The target is a carrier domain-containing protein from Paenibacillaceae, possibly a single domain of it: MIQLTKEQEIMGFLRKTIANLTENPALEQELEDDQLIQQAGMDSVRIIKLIVEIELNYEIAFDDDELLTENFATLKVIGEQINQKLGVSL

The starting design is a 91-residue minibinder: SEEEFYEEEEEAREYYEEKLVEWLEEAKEEFYNELKNAGKEEAFEELEEEFEEVLEEFLEEGSNDEISVKRYLREFMKRAQAIKEKYIAQQ

A model of the two together, with the target as the first chain:
Amino acid sequence: MIQLTKEQEIMGFLRKTIANLTENPALEQELEDDQLIQQAGMDSVRIIKLIVEIELNYEIAFDDDELLTENFATLKVIGEQINQKLGVSL
Amino acid sequence: SEEEFYEEEEEAREYYEEKLVEWLEEAKEEFYNELKNAGKEEAFEELEEEFEEVLEEFLEEGSNDEISVKRYLREFMKRAQAIKEKYIAQQ
């Protein structure tokens, strides 16, 4: 049995959440790590909702100046943002 | 000119106010649908009250930039999520 890394768990959460927000279940597996999520159906409102769901799920808080679209452009970048917040917290 | 300065400032304010309203309406619609699908229509009035309160707070602050619009949208979504949790069993 292979134990999921923290990064794999974070990526799985993001993929499932984005698939739910966009109402596109196939996106959970088809979204690439470096793909712009805005081109996959994540508009500005959905991105803010994703941020709120991240904050609730991981019990972290992003600063106002961190809400820039480029900070949440891809799964890879979003995962890095989450890791930084959790690493400081841990 | 001074007249051109005031016109540009008013246009920027109107732009961000309209942007926030558009984004709040979209977010409210999504939360309405979630509450409706759970059979919790009694929560609609609370959701509308938070929408109006957040918009009033934005207008009182007088901000006219995109970071502020996103901050108030995020604030509304936090309040709406709390309403959702109050009426729908927690996950």
């Amino acid at each position: 049995m292979i134990q999921l890394t923290k990064e794999q768990e974070i990526m799985g959460f993001l993929r499932k959440t984005i698939a739910n927000l966009t109402e596109n279940p196939a996106l959970e597996q088809e979204l690439e790590d470096d793909q712009l999520i805005q081109q996959a159906g994540m508009d500005s409102v959905r991105i803010i909702k994703l941020i709120v769901e991240i904050e609730l799920n991981y019990e972290i808080a992003f600063d106002d100046d961190e809400l820039l679209t480029e900070n949440f452009a891809t799964l890879k970048v979003i995962g890095e943002q989450i890791n930084q917040k959790l690493g400081v917290s841990l | 000119s001074e007249e051109e300065f005031y016109e540009e400032e008013e246009e920027a304010r109107e732009y961000y106010e309209e942007k926030l309203v558009e984004w709040l309406e979209e977010a409210k619609e999504e939360f309405y649908n979630e509450l409706k699908n759970a059979g919790k229509e009694e929560a609609f009035e609370e959701l509308e009250e938070e929408f109006e309160e957040v918009l009033e707070e934005f207008l009182e602050e007088g901000s006219n930039d995109e970071i502020s619009v996103k901050r108030y949208l995020r604030e509304f979504m936090k309040r709406a999520q709390a309403i959702k949790e109050k009426y729908i069993a927690q996950q």

The site on the target is largely helical. It combines the hydrophobic Val45, Ile48, Val52, Leu67 and Leu68 with the basic Arg46 and Lys49 and the acidic Asp43, Glu55 and Asp64. The binder's first helix lies by Val45 and Lys49, while its third runs across Ile48, Val52 and Leu67 and reaches Glu55 and Asp64. Every structure and binding outcome described here is a computational prediction, not a measurement.

Each candidate is built on the best design so far, called the baseline, and compared with it.

## Candidate 1: A27E

My guess, going by the prediction, is that A27E greatly weakens binding. The binder's Ala27, in the first helix, only grazes the target's Val45. Glutamate forms a salt bridge with the target's Lys49, but the binder's Phe31 loses that lysine and its Glu26 loses Val45. The longer, charged side chain probably disturbs its neighbours, and the starting design remains the baseline.

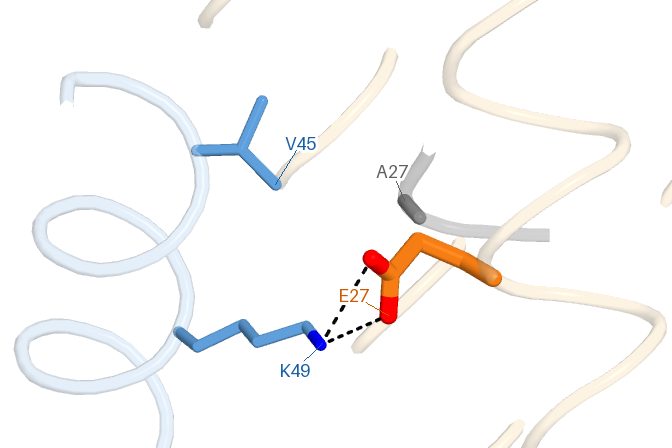
A27E beside Val45 and Lys49, with the old side chain in gray, the new one in orange and target residues in blue. These views use one predicted model apiece and draw its polar contacts as dashes; a bond that most other predictions lack is treated as absent in the text.

## Candidate 2: F31N

By the model's reckoning, the F31N variant is a weaker binder than the baseline. The binder's Phe31 rests against the target's Lys49, whereas asparagine makes no lasting contact. Lysine has a hydrocarbon stem beneath its charged tip, and a ring presumably covers that stem better than a short amide can. Phe31 stays.

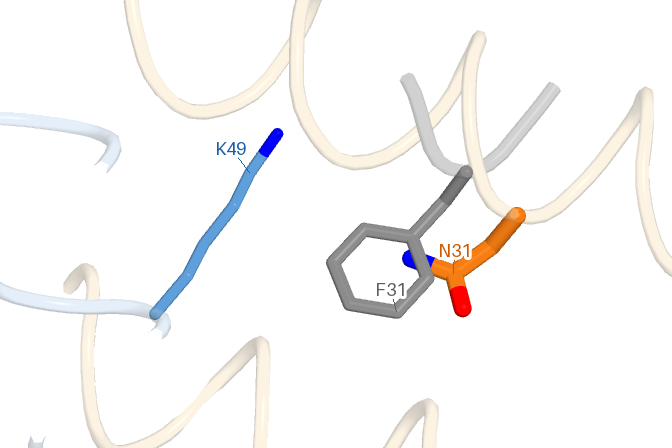
F31N near the target's Lys49.

## Candidate 3: A27L

In comparison to the baseline, the binder carrying A27L shows a predicted loss of affinity. Leucine reaches the target's Val45 and Lys49, yet the binder's Phe31 and Glu34 both lose Lys49, and its Leu73 loses Val45. With glutamate and leucine both displacing existing contacts, position 27 seems short of room, and alanine is kept.

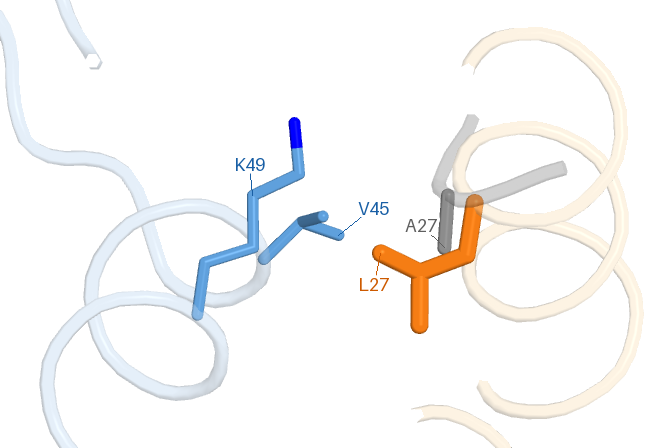
A27L with the target's Val45 and Lys49.

## Candidate 4: W23F, A27S and M77L

As a result of W23F, A27S and M77L together, computed affinity decreases. In the first helix, Phe23 keeps tryptophan's contact with the target's Val45 but misses Ser44, and Ser27 only brushes Val45 and Lys49. In the third, Leu77 trades Val45 for Val52. The binder's Glu26 and Phe31 also lose their contacts. No single replacement can be blamed, and none is kept.

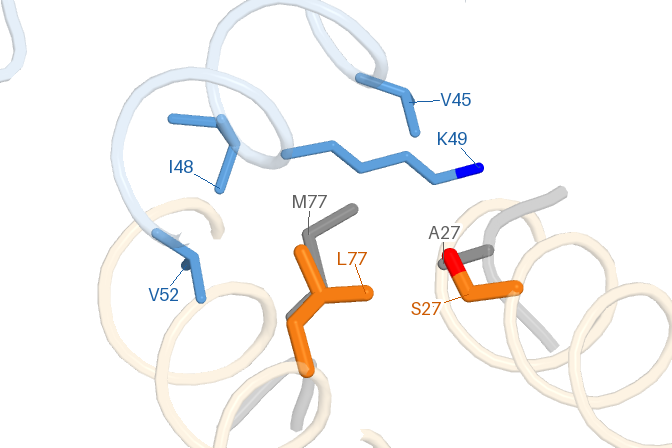
M77L and A27S among the target's Val45, Ile48, Lys49 and Val52.

## Candidate 5: R74G

It would seem from the model that R74G leaves affinity much lower. The binder's Arg74, in the third helix, forms salt bridges with the target's Glu55 and Asp64, hydrogen-bonds to the backbone of Phe62 and leans on Leu67. Glycine offers none of this and tends to destabilize helices. The model cannot place this variant reliably, which suggests that the retained arginine is an anchor.

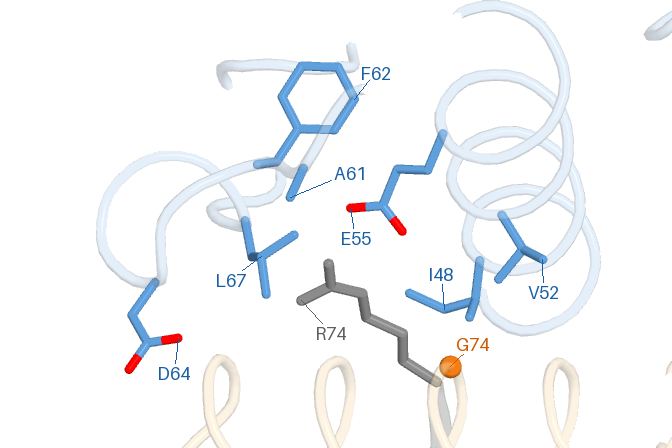
R74G with the target's Ile48, Val52, Glu55, Ala61, Phe62, Asp64 and Leu67.

## Candidate 6: K70L

Let's talk about K70L. It is predicted to help binding. The binder's Lys70, in the third helix, lies against the target's Ile48 and Leu67 and hydrogen-bonds to Thr69 and the Leu67 backbone. Leucine gives up those bonds, keeps the nonpolar contacts and adds Leu68, while the binder's Ile67 gains the target's Asp65. This hydrophobic patch apparently prefers an uncharged, oily partner. The candidate becomes the baseline.

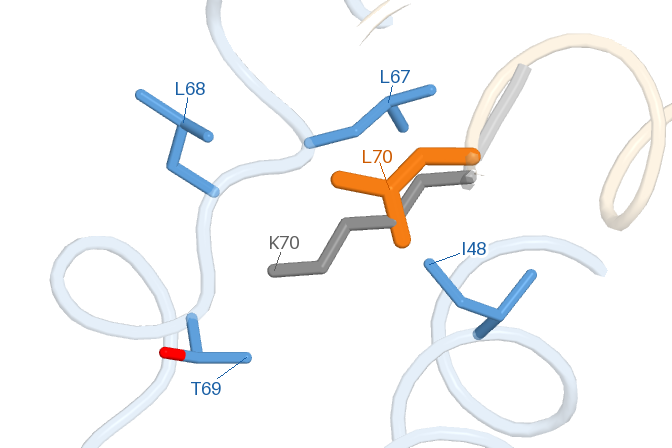
K70L beside the target's Ile48, Leu67, Leu68 and Thr69.

## Candidate 7: K78M

My guess from the model is that K78M leaves binding essentially unchanged. In this baseline, the binder's Lys78 touches the target's Val52, and methionine extends that contact to Leu56. The extra nonpolar contact brings no evident benefit, so lysine stays.

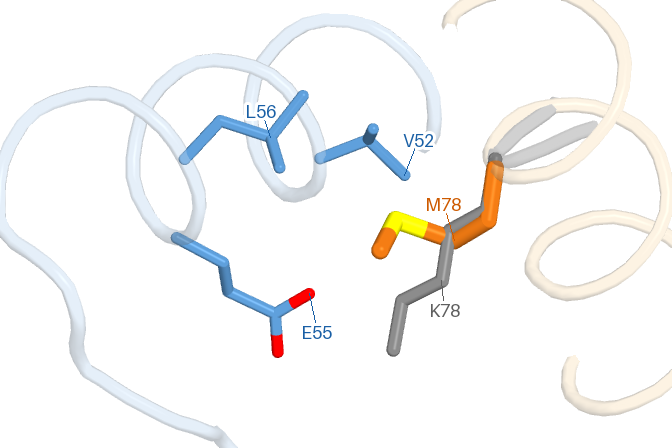
K78M near the target's Val52, Glu55 and Leu56.

## Candidate 8: L73I

By the model's reckoning, the L73I variant is a far weaker binder than the baseline. The binder's Leu73, in the third helix, meets both Val45 and Ile48 of the target, but isoleucine keeps only Ile48. It branches closer to the backbone, which may spoil a snug fit, although the lost contact hardly explains so large a drop. Leucine is retained.

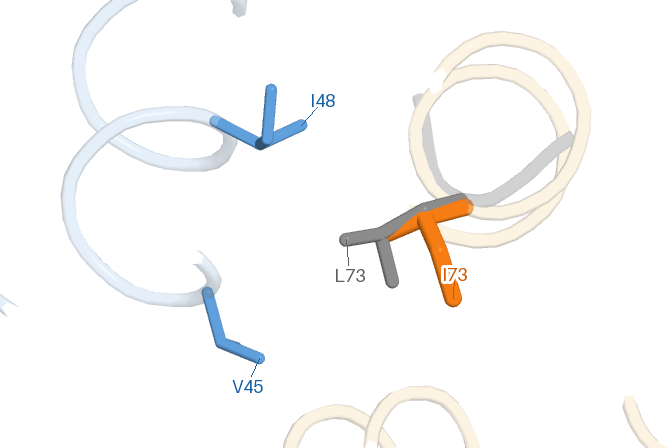
L73I with the target's Val45 and Ile48.

## Candidate 9: R71K

In comparison to the baseline, the binder carrying R71K shows no real change in predicted affinity. The binder's Arg71 forms a salt bridge with the target's Asp64, and lysine stays in contact without forming one. That bridge looks dispensable, perhaps because the binder's Arg74 also pairs with Asp64. The baseline stands.

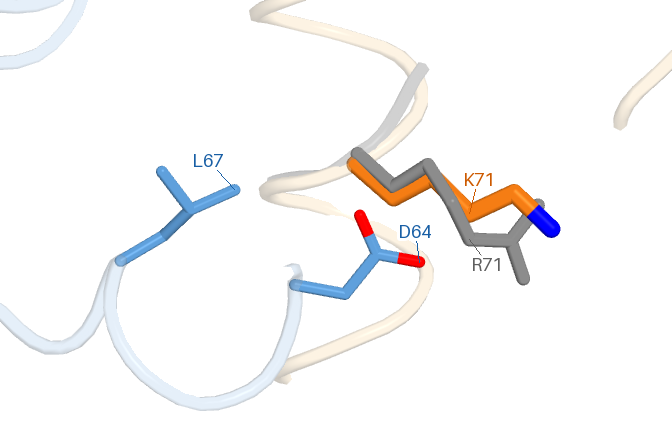
R71K near the target's Asp64 and Leu67.

## Candidate 10: M77T

As a result of M77T, modelled affinity increases. The binder's Met77 stretches across the target's Val45, Ile48 and Lys49, while threonine touches Lys49 and Val52. The contacts alone do not explain the gain, though a compact side chain may let the third helix settle more comfortably. Thr77 joins Leu70 in the new baseline.

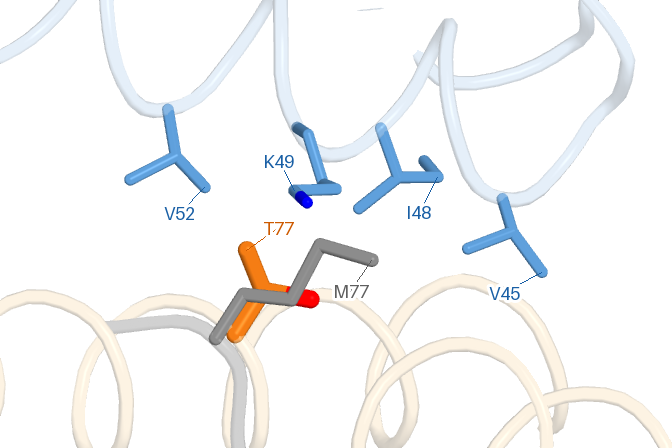
M77T among the target's Val45, Ile48, Lys49 and Val52.

## Candidate 11: E30M

It would seem that E30M leaves predicted affinity about where it was. The binder's Glu30, in the first helix, now has salt bridges with the target's Arg46 and Lys49. Methionine simply lies along Arg46, and the binder's Glu26 takes up the pairing with that arginine, possibly compensating. The binder's Lys84 also comes near the like-charged Lys49. The baseline is unchanged.

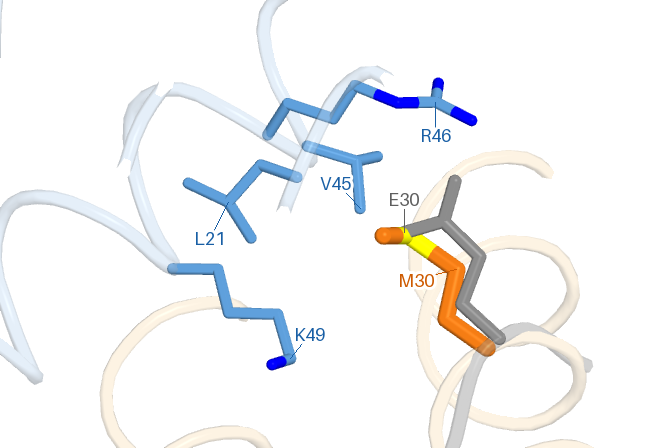
E30M with the target's Leu21, Val45, Arg46 and Lys49.

## Candidate 12: N33K

Let's talk about N33K. It makes little difference to computed binding. The binder's Asn33 has no persistent partner, and lysine reaches out to form a salt bridge with the target's Glu23. Such peripheral ion pairs often add little, since water already solvates both charges well. Asn33 stays.

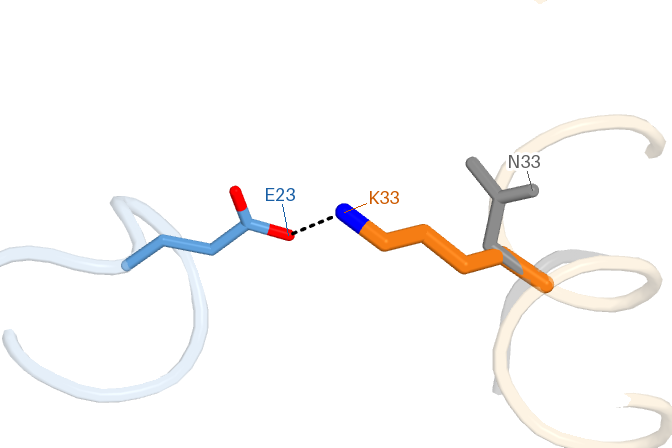
N33K and the target's Glu23.

## Candidate 13: E30M, R71S and K78R

My guess, on the model's evidence, is that E30M, R71S and K78R together strengthen binding. Met30 again lies along the target's Arg46, which pairs with the binder's Glu26. Ser71 touches the target's Asp64 without a salt bridge, while Arg78 keeps Val52 and adds a bridge to Glu55. The binder's Ile67 and Gln81 gain the target's Leu68 and Leu56, respectively.

E30M was neutral alone, so the other replacements or the combination probably matter, but the credit cannot be divided. All three enter the baseline.

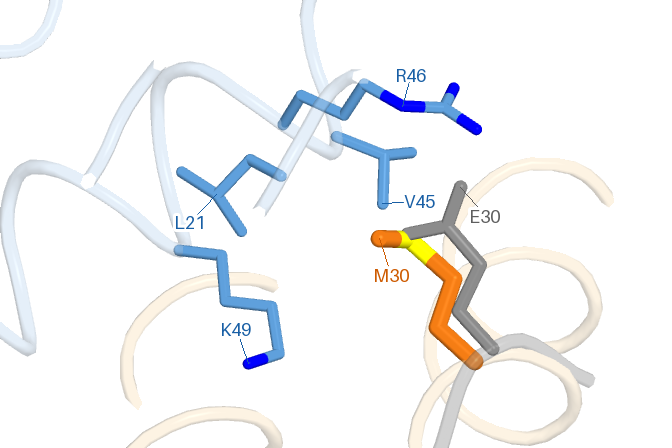
E30M in this candidate, with the target's Leu21, Val45, Arg46 and Lys49.

## Candidate 14: E26K

By the model's reckoning, the E26K variant binds far more weakly than the baseline. The binder's Glu26 touches the target's Val45 and pairs with Arg46, despite lying near the acidic Asp43. With lysine, the binder docks differently, putting this residue against Ile48, Val52, Leu67 and Glu55. Reversing the charge beside Arg46 plausibly upsets the original arrangement, so Glu26 is kept.

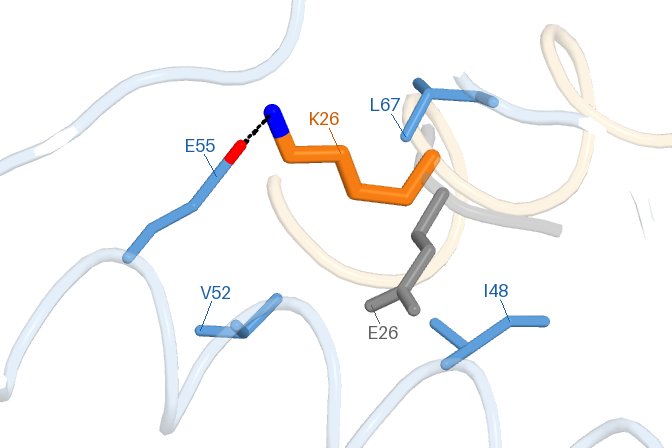
E26K with the target's Ile48, Val52, Glu55 and Leu67, the old binder laid onto the new pose.

## Candidate 15: T77I

In comparison to the baseline, the binder carrying T77I shows about the same predicted affinity. Isoleucine keeps threonine's contacts with the target's Lys49 and Val52 and adds Ile48. The binder's Ser71 gains a hydrogen bond to Asp64 and its Arg74 reaches Ile48, but its Ile67 loses Leu68. Threonine and isoleucine both branch near the backbone, so shape may matter more here than the hydroxyl. Thr77 stays.

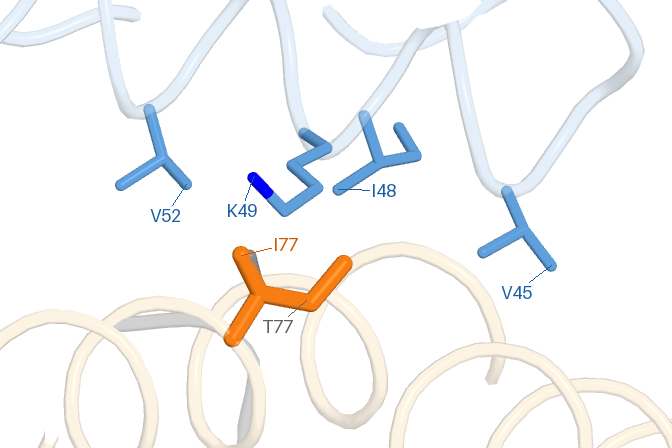
T77I among the target's Val45, Ile48, Lys49 and Val52.

## Candidate 16: S71K

As a result of S71K, computed affinity holds roughly steady. Lysine, like serine, touches the target's Asp64 without a salt bridge, and the binder's Ile67 loses the target's Leu68. Together with R71K, this suggests a tolerant position. Ser71 remains in the baseline.

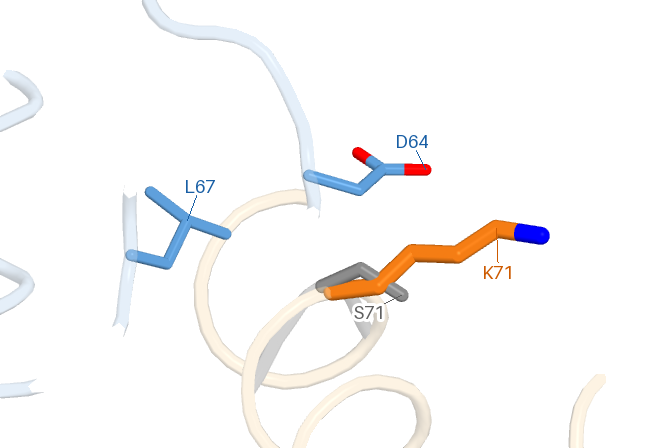
S71K near the target's Asp64 and Leu67.

## Candidate 17: L70D

It would seem that L70D leaves predicted affinity much lower. The binder's Leu70 nestles against the target's Ile48, Leu67 and Leu68. With aspartate, the binder adopts another pose, in which this residue pairs with the target's Lys49. A short, charged side chain is probably costly to bury in that hydrophobic patch, in keeping with leucine's earlier gain over lysine. Leu70 stays.

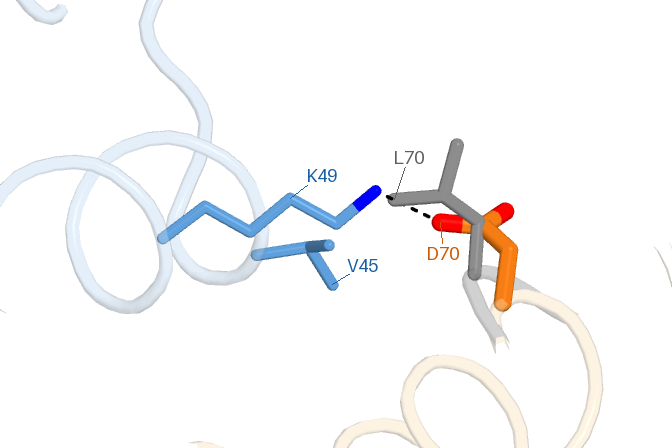
L70D with the target's Val45 and Lys49, the old binder laid onto the new pose.

## What this target wants

The best design overall is candidate 13, carrying E30M, K70L, R71S, M77T and K78R: SEEEFYEEEEEAREYYEEKLVEWLEEAKEMFYNELKNAGKEEAFEELEEEFEEVLEEFLEEGSNDEISVLSYLREFTRRAQAIKEKYIAQQ

It is predicted to bind far better than the starting design, and its interface is modelled with confidence.

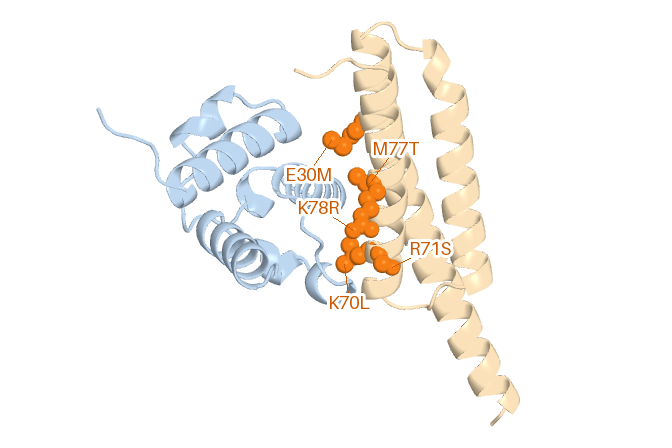
The final complex, with the target in pale blue, the binder in pale orange and side chains that differ from the start as orange spheres.

The predictions favor a third helix that matches both the hydrophobic and the acidic parts of the site. That means leucine at binder position 70 against the target's Ile48, Leu67 and Leu68, leucine at 73 against Val45 and Ile48, and arginine at 74 reaching Glu55, Asp64 and the Phe62 backbone. Position 77 suits threonine or isoleucine beside Lys49 and Val52. Positions 71 and 78 appear more forgiving, with Arg78 supported only as part of a combination.

In the first helix, the predictions favor a small alanine at 27, phenylalanine at 31 against the target's Lys49, and glutamate at 26 near Arg46. Trp23 and Glu34 also make contact but were never changed alone, and position 30 accepts glutamate or methionine.

The predictions argue against bulk at 27, a positive charge at 26, a small polar residue at 31, a charge at 70, isoleucine at 73 and removing the side chain at 74. An added contact or salt bridge does not by itself improve predicted binding, so judge each replacement also by what happens to its neighbours and to the pose.